Student: The target is an IS200/IS605 family transposase from Bacilli.

Target sequence: MYDFNFHLVFVTKYRKVIFTNEALRDDMKAILKQLAYDIHIQIEHLEVMPDHVHMMLSFPPNMTPSDVVKNLKGSAARLWFKQHPETKQLLYGGHLWSPSYFMSTIGNVSKDIVASYIESQMQKALKK

Starting minibinder: DDDDDLNDDEKKEKRELRALSKRMINLASALSSVGIINESEFMQLFFLADDVAASDKKTAEKYKKKFAKLFNPKFKELKEEIAQ

The predicted pose of the binder on its target:
């Protein structure tokens, strides 16, 4: 198996409740599925919530995870506003998504490595 | 819509808050990756980090404190598991 498996979460700008009913959530699901197909990545799981998206993705190692996320979010926003221009009024500045997102590989991770990482990040914040 | 009227100091603050938010998300992700927090707990931490990115410096301190209140006990739990 050579594909990377990822858990991806991203949220609407200001956590605005954009996907208010099942039809709207289904429309976003369809957009994301078509985009994934177009760039040759697999969606293993997809859930659209009223104000955020959960995805489980797989794609080959020659694809950069941050570029995949930027492509999906940017293209989805453009297609969404084309289909649902009325939702743009809920969003100042015309951005569907917050710049925040989470993406992590699926697999075992050493507790020692994770604890060392966290300690390092907290020491860095304390040494301002 | 004139939200592009931000001066240089306001733009710098926004960049700093986005960077802080990213660090907070990375911390929450680290705990989630080893199963110390469940999905609901991860989403609570994620939303607080997103609140930091969407706020100002003064309000962000409130969200940072809430984040620490949820995060610190779980990190302590992880360290105790390693020490066994």
């Amino acid at each position: 198996m050579y594909d990377f498996n990822f858990h991806l979460v991203f949220v609407t700008k200001y956590r605005k409740v954009i996907f208010t009913n099942e039809a709207l959530r289904d429309d976003m699901k369809a957009i994301l599925k078509q985009l994934a197909y177009d760039i040759h990545i697999q969606i293993e799981h997809l859930e659209v919530m009223p104000d955020h998206v959960h995805m489980m993705l797989s794609f080959p190692p020659n694809m950069t995870p941050s570029d995949v996320v930027k492509n999906l979010k940017g293209s989805a926003a453009r297609l969404w506003f084309k289909q649902h221009p009325e939702t743009k009024q809920l969003l100042y500045g015309g951005h569907l998504w917050s710049p925040s997102y989470f993406m992590s590989t699926i697999g075992n991770v050493s507790k020692d490595i994770v604890a060392s990482y966290i300690e390092s990040q907290m020491q860095k914040a304390l040494k301002k | 819509d004139d939200d592009d009227d931000l001066n240089d100091d306001e733009k710098k603050e926004k960049r700093e808050l986005r960077a802080l938010s990213k660090r907070m998300i990375n911390l929450a992700s680290a705990l989630s990756s080893v199963g110390i927090i469940n999905e609901s707990e991860f989403m609570q931490l994620f939303f607080l980090a997103d609140d930091v990115a969407a706020s100002d410096k003064k309000t962000a301190e409130k969200y940072k404190k809430k984040f620490a209140k949820l995060f610190n006990p779980k990190f302590k739990e992880l360290k105790e598991e390693i020490a066994q």

Structures and outcomes here are all computed, with nothing measured. What does the binder mutation N72Y do?

Tutor: Asn72, in the binder's third helix, only grazes the target's Met122. With tyrosine, the design ranks better and becomes the current lead. Tyr72 packs against target Met122 and Leu126, and binder Lys64 also reaches Leu126. That greasy patch probably suits a larger side chain better than small, polar asparagine.

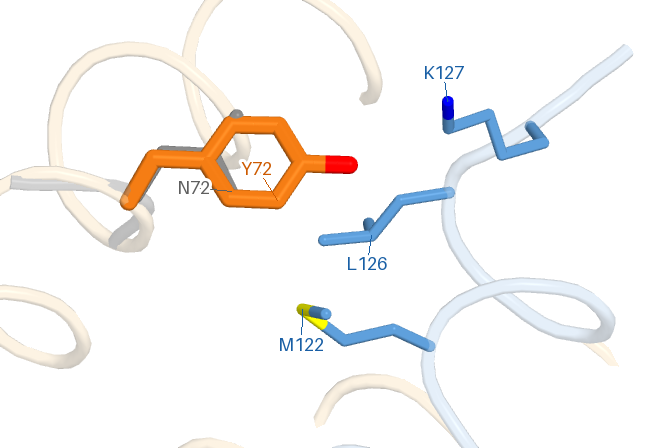
N72Y near target Met122 and Leu126, with the old side chain gray, the new one orange and target residues blue. In every panel, a dashed line is a polar contact in that particular model; the text goes by what most predictions agree on, which may be fewer bonds.

Student: What about F46Y, in the second helix?

Tutor: Phe46 lies against the target's Val11, Ser100, Tyr101 and Phe102. The mutant is expected to be a weaker binder, so Phe46 stays. Tyrosine touches Val9, Val11 and Tyr101 but leaves Ser100 and Phe102, and binder Phe47 loses its backbone hydrogen bond to target Arg15. In this setting the hydroxyl seems to disturb the fit without finding a partner.

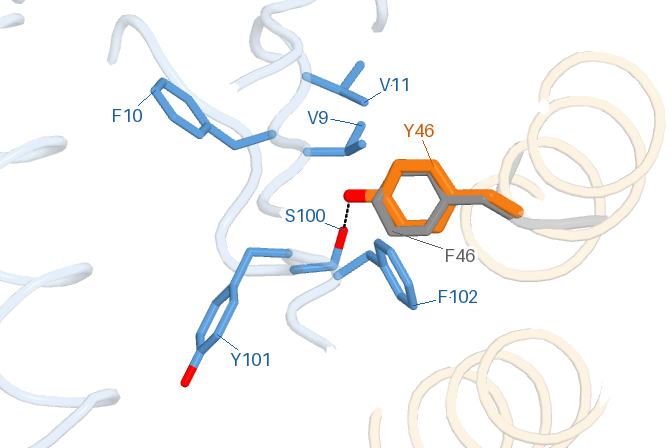
F46Y beside target Val9, Val11 and Ser100 to Phe102.

Student: And I82N, near the end of the third helix?

Tutor: Ile82 rests on target Lys111 and Asp112. This step ranks worse and is dropped, although asparagine hydrogen bonds to Asp112 and the Lys111 backbone. Such bonds compete with water, and may not repay the loss of nonpolar packing.

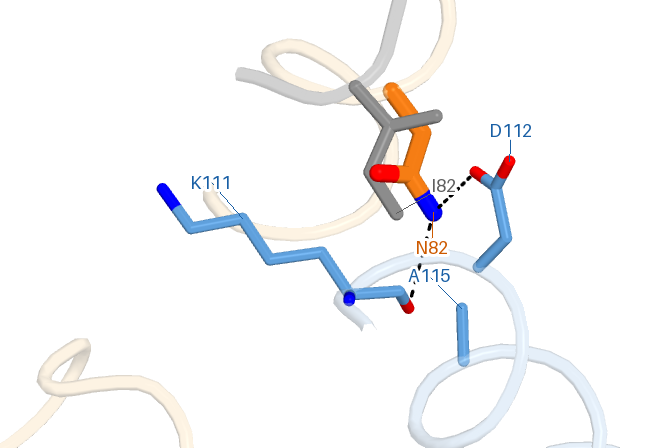
I82N with target Lys111 and Asp112.

Student: Suppose the step is S29T/E61Q/I82E.

Tutor: Ser29, in the first helix, touches target Phe102, Glu61 has no lasting contact, and Ile82 sits as before. The trio ranks worse than the current lead. Thr29 still meets Phe102, Gln61 brushes target Lys128, and Glu82 puts a negative charge beside Asp112. Repulsion is plausible, but no mutation is isolated.

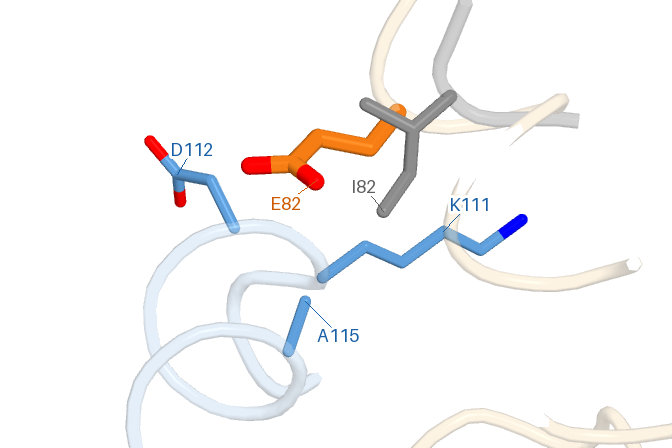
I82E with target Lys111 and Asp112.

Student: What does reversing a charge with E61K do?

Tutor: Glu61, in the third helix, has no steady partner on the target. The ranking is about level, so the current lead stands. Lysine finds no partner either, which probably explains why the charge matters little.

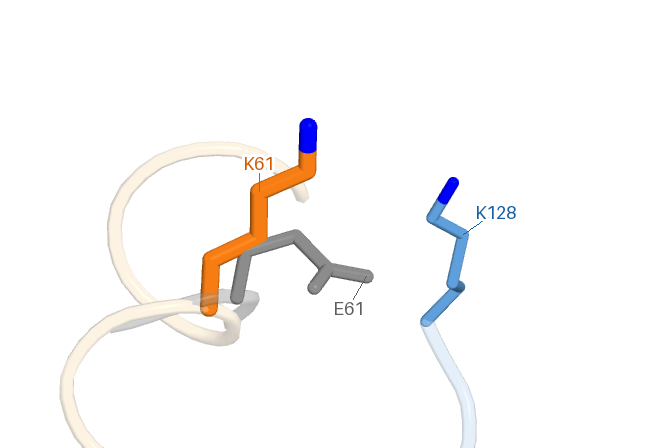
E61K and target Lys128.

Student: How does D50Q/K64L/F75L fare?

Tutor: Asp50 hydrogen bonds to target Ser98 and Ser100, Lys64 leans on Leu126, and Phe75 covers Ala115, Ile118, Glu119 and Met122. This design ranks far worse and is discarded. No reliable bound arrangement is predicted, so there are no new contacts to read. Disturbing two regions at once may be too much, but the blame cannot be divided.

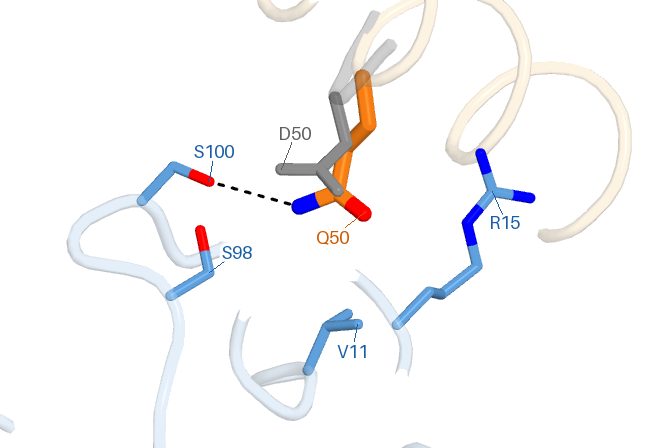
D50Q near target Arg15, Ser98 and Ser100.

Student: What happens with S29G?

Tutor: Ser29 presses on the target's Phe102. Without that side chain, the design is expected to be a much stronger binder, and it becomes the current lead. Gly29 hardly touches Phe102, while binder Phe42 gains contact with target Val9. Glycine usually costs helix stability, but here the extra room may let the binder settle closer.

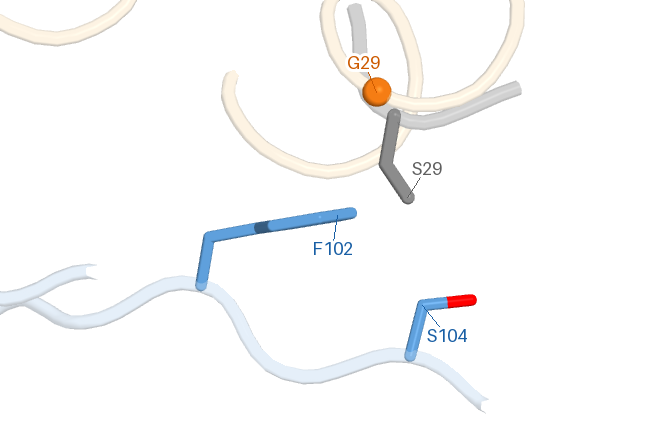
S29G next to target Phe102 and Ser104.

Student: What if F46Y returns within D8P/F46Y/A54L?

Tutor: Asp8 and Ala54 have no steady target contacts, while Phe46 packs on Val9, Val11 and Ser100 through Phe102. The combination ranks better, and all three are carried forward. Tyr46 keeps that packing and hydrogen bonds to Ser100 and to the backbones of Ser100 and Tyr101. Leu54 reaches target Lys13 and Tyr14, while Pro8 makes no contact. Gly29 may now let the hydroxyl find partners, though Leu54 or Pro8 could account for the gain.

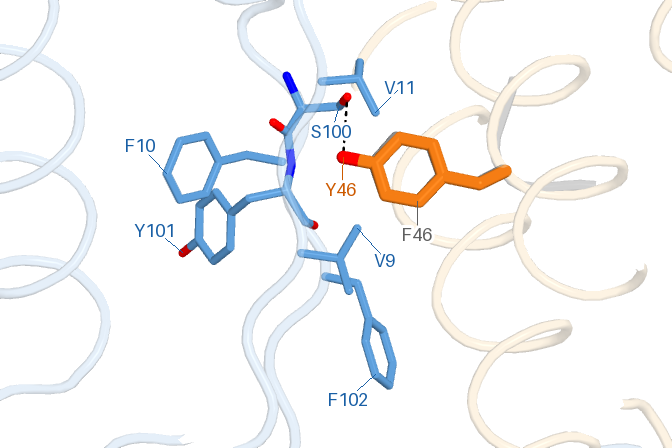
F46Y among target Val9, Val11 and Ser100 to Phe102.

Student: Does D2N matter?

Tutor: Asp2, in the binder's opening loop, makes no regular contact with the target. The mutant ranks about the same and is not kept. Asn2 is equally detached, so this position probably contributes little.

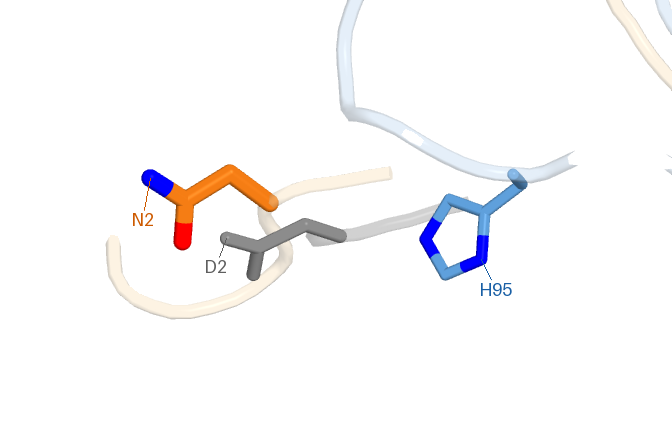
D2N and target His95.

Student: What about D2L/Y72R/F75Q?

Tutor: Asp2 is free, Tyr72 covers target Met122 and Leu126, and Phe75 spans Ala115, Ile118, Glu119 and Met122. The ranking hardly moves, and the current lead stays. Leu2 remains free, Gln75 keeps only Ile118, and Arg72 packs on Met122 while hydrogen bonding to the Leu126 backbone. That bond might offset lost packing, but evidently neither ring is indispensable.

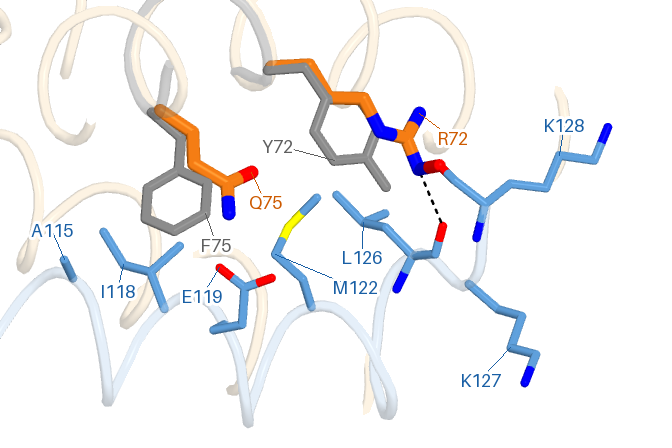
F75Q and Y72R along target Ile118, Met122 and Leu126.

Student: And a larger side chain, with L27F?

Tutor: Leu27, in the first helix, contacts target Ile118 and Leu126. Phenylalanine is expected to bind about equally well, so leucine stays. The ring meets Tyr117, Ile118, Gln121 and Met122, but both it and binder Phe71 lose Leu126. This looks like an even trade of packing.

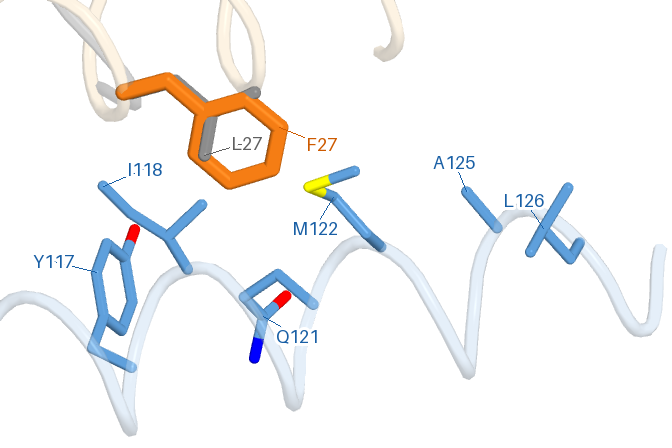
L27F against target Tyr117, Ile118, Gln121 and Met122.

Student: Where does R18L/K22M/F71M land?

Tutor: Arg18 skims target Pro99, Lys22 has no stable contact, and Phe71 lies on Ile118 and Leu126. The result is expected to be a stronger binder and becomes the current lead. Leu18 packs on Pro99 and Ser100, Met22 on Ser100 and Tyr101, and Met71 on Met122. Binder Met24 also picks up Leu126. Swapping two loosely engaged charges for nonpolar cover on the target loop is a likely benefit, though the three share the credit.

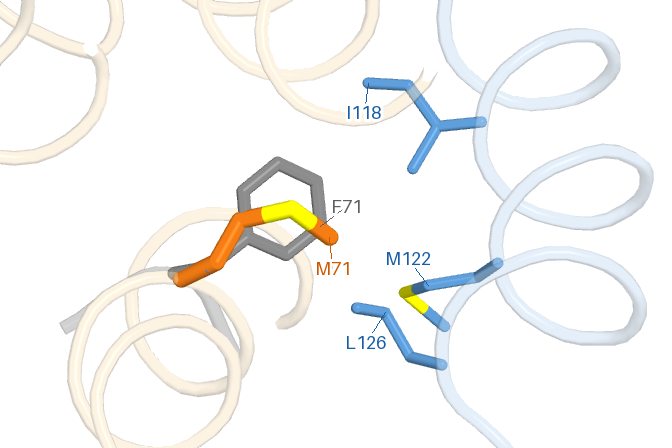
F71M with target Ile118, Met122 and Leu126.

Student: What does Y72I do from there?

Tutor: Tyr72 still sits on the target's Met122 and Leu126. Isoleucine ranks about even and is not adopted. It scarcely reaches Met122, so the ring's packing appears dispensable here, perhaps because binder Met71 and Met24 now cover the same patch.

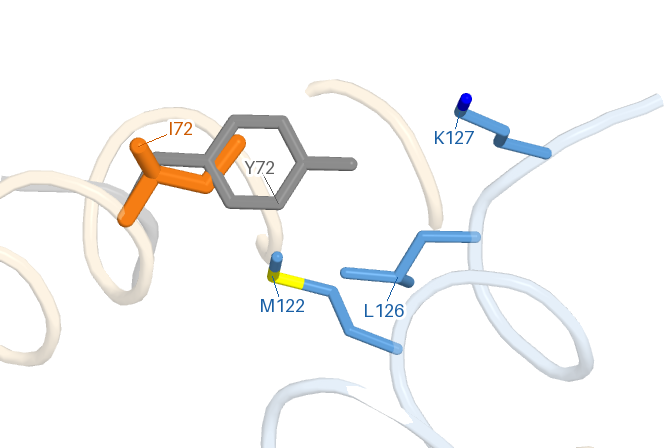
Y72I near target Met122 and Leu126.

Student: And within M22N/Y46L/Y72I?

Tutor: Besides Tyr72's contacts, this involves Met22's packing on target Ser100 and Tyr101, and Tyr46's packing and hydrogen bonds there and along the nearby strands. The design is expected to be a much weaker binder and is dropped. Asn22 just brushes Ser100, Leu46 retains only Val9, and Ile72 again grazes Met122. Since Y72I alone is neutral, the loss probably comes from position 22, 46 or both.

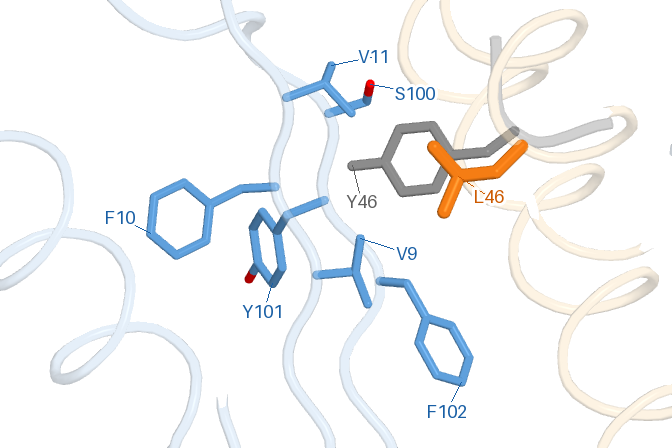
Y46L facing target Val9, Val11 and Ser100 to Phe102.

Student: How about L20F/I25M/F42N?

Tutor: Leu20 touches target Ala125, Ile25 touches Phe102, and Phe42 bridges Val9 and Phe102. This step ranks far worse, leaving the current lead in place. Met25 spreads over Ser100 to Phe102, but Phe20 only skims Ala125 and Lys128, and Asn42 barely reaches Phe102. Binder Tyr46 trades its Ser100 hydrogen bonds for one to the Val11 backbone. I suspect the polar residue in a hydrophobic cluster, though it is not tested alone.

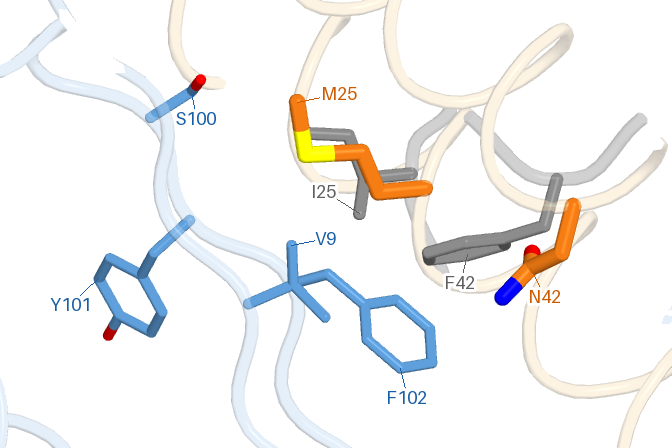
I25M and F42N around target Val9 and Phe102.

Student: What does removing a charge with E39Q do?

Tutor: Glu39, in the second helix, hydrogen bonds to target His54 and sits near the like-charged Glu47. The ranking is essentially unchanged, and Glu39 stays. Glutamine keeps the bond and packing with His54, which suggests the neighboring charges cost little.

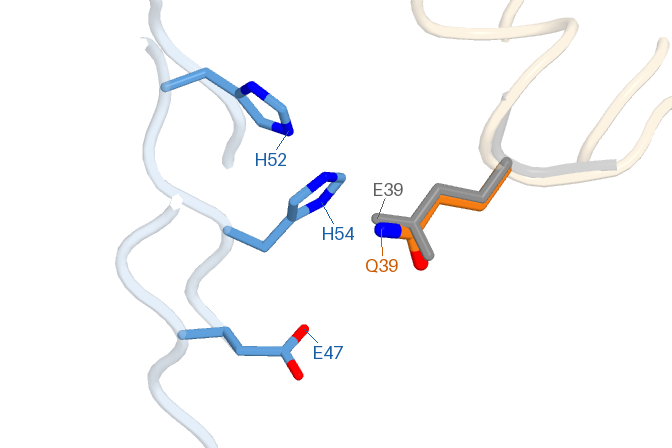
E39Q with target Glu47 and His54.

Student: What comes of N26Y/L27W/F47K?

Tutor: Asn26 grazes target Phe102 and Tyr117, Leu27 packs on Ile118, Gln121 and Leu126, and Phe47 on Val11, Arg15 and Asp51. The mutant ranks worse and is set aside. Yet Tyr26 hydrogen bonds to the Met103 backbone, Trp27 spreads widely along the target helix, and Lys47 forms a salt bridge with target Asp51. Lys47 does give up Val11, and binder Ala30 loses Ile118, so the additions may displace better packing. The contacts do not settle it.

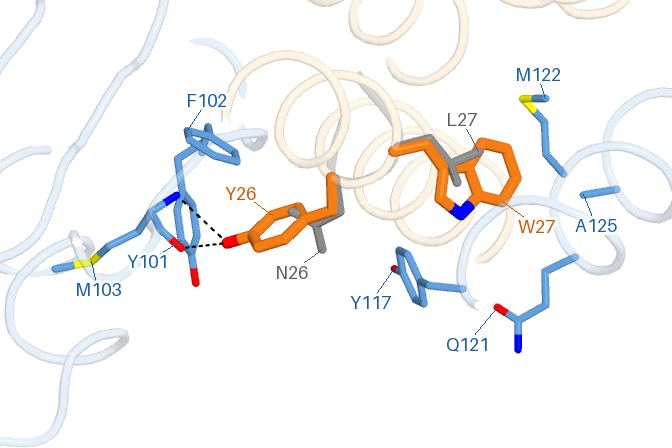
L27W and N26Y near target Phe102, Met103, Tyr117 and Gln121.

Student: What about L18K/M22T/Y46F?

Tutor: Leu18 and Met22 cover target Pro99 to Tyr101, where Tyr46 makes its hydrogen bonds. The design ranks far worse and is not kept. Lys18 hardly touches Pro99, Thr22 loses contact, and Phe46 packs well but has no hydroxyl to bond with. All three loosen the hold on one loop, which likely explains the drop.

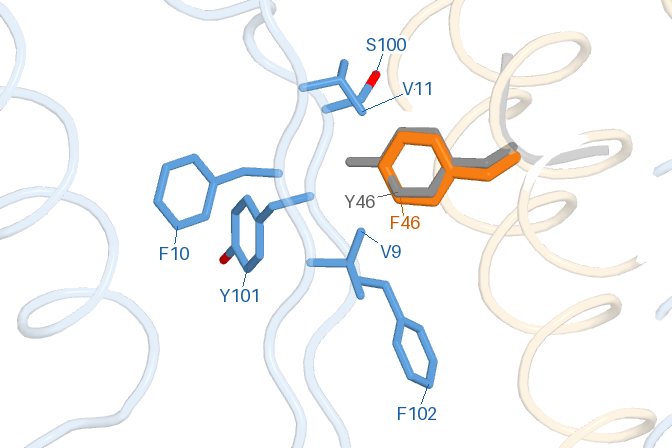
Y46F beside target Val9, Val11, Ser100 and Tyr101.

Student: And M22F/M24V/F42M, which are all nonpolar?

Tutor: Met22 lies on target Ser100 and Tyr101, Met24 on Leu126, and Phe42 on Val9 and Phe102. This is expected to be a much weaker binder, so the current lead holds. Phe22 keeps both partners, but Val24 loses Leu126, Met42 loses Val9, and binder Tyr46 loses its bond to the Tyr101 backbone. Reach and shape seem to matter beyond hydrophobicity.

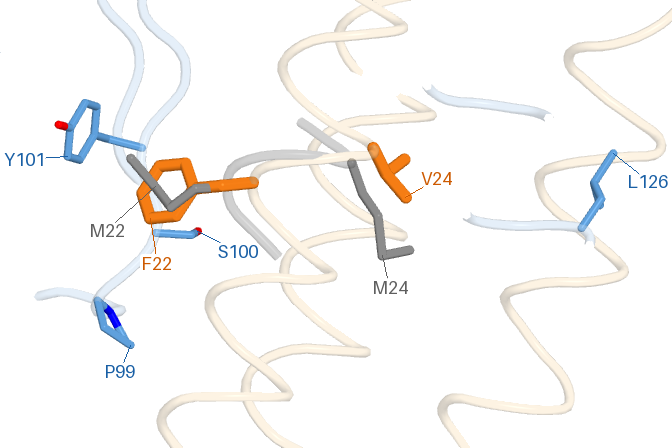
M22F and M24V with target Ser100, Tyr101 and Leu126.

Student: Which design is best overall?

Tutor: The one carrying D8P/R18L/K22M/S29G/F46Y/A54L/F71M/N72Y. It ranks far better than the start, with a confidently predicted interface.

Final sequence: DDDDDLNPDEKKEKRELLALSMRMINLAGALSSVGIINESEFMQLYFLADDVALSDKKTAEKYKKKFAKLMYPKFKELKEEIAQ

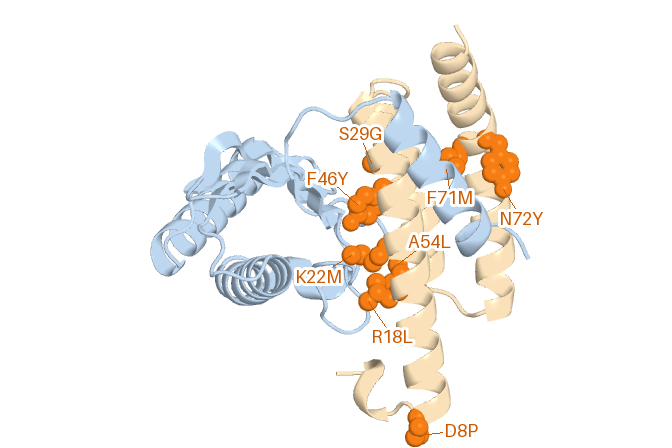
The final complex, with the target pale blue, the binder pale orange and side chains that differ from the start as orange spheres.

Student: So what does this target want from a binder?

Tutor: The predictions favor covering two regions. One is the target's Val9, Val11 and Ser98 to Phe102. There they favor aromatic residues at binder positions 42, 46 and 47, nonpolar side chains at 18, 22 and 25, and glycine at 29, the clearest single gain. Tyrosine suits 46 when its hydroxyl can reach the loop, where Asp50 also hydrogen bonds, and Leu54 extends the contact to target Lys13 and Tyr14. Much of this evidence comes from combined mutations.

The other is the target helix from Lys111 to Leu126, met by mostly nonpolar residues at binder positions 24, 27, 71, 72, 75 and 82. Positions 27, 72 and 75 tolerate some variety, whereas 82 favors isoleucine over asparagine or glutamate.

The predictions argue against stripping cover from the target loop, shrinking Phe42, placing an acid beside target Asp112, and assuming that extra bulk or hydrogen bonds will repay the packing they displace.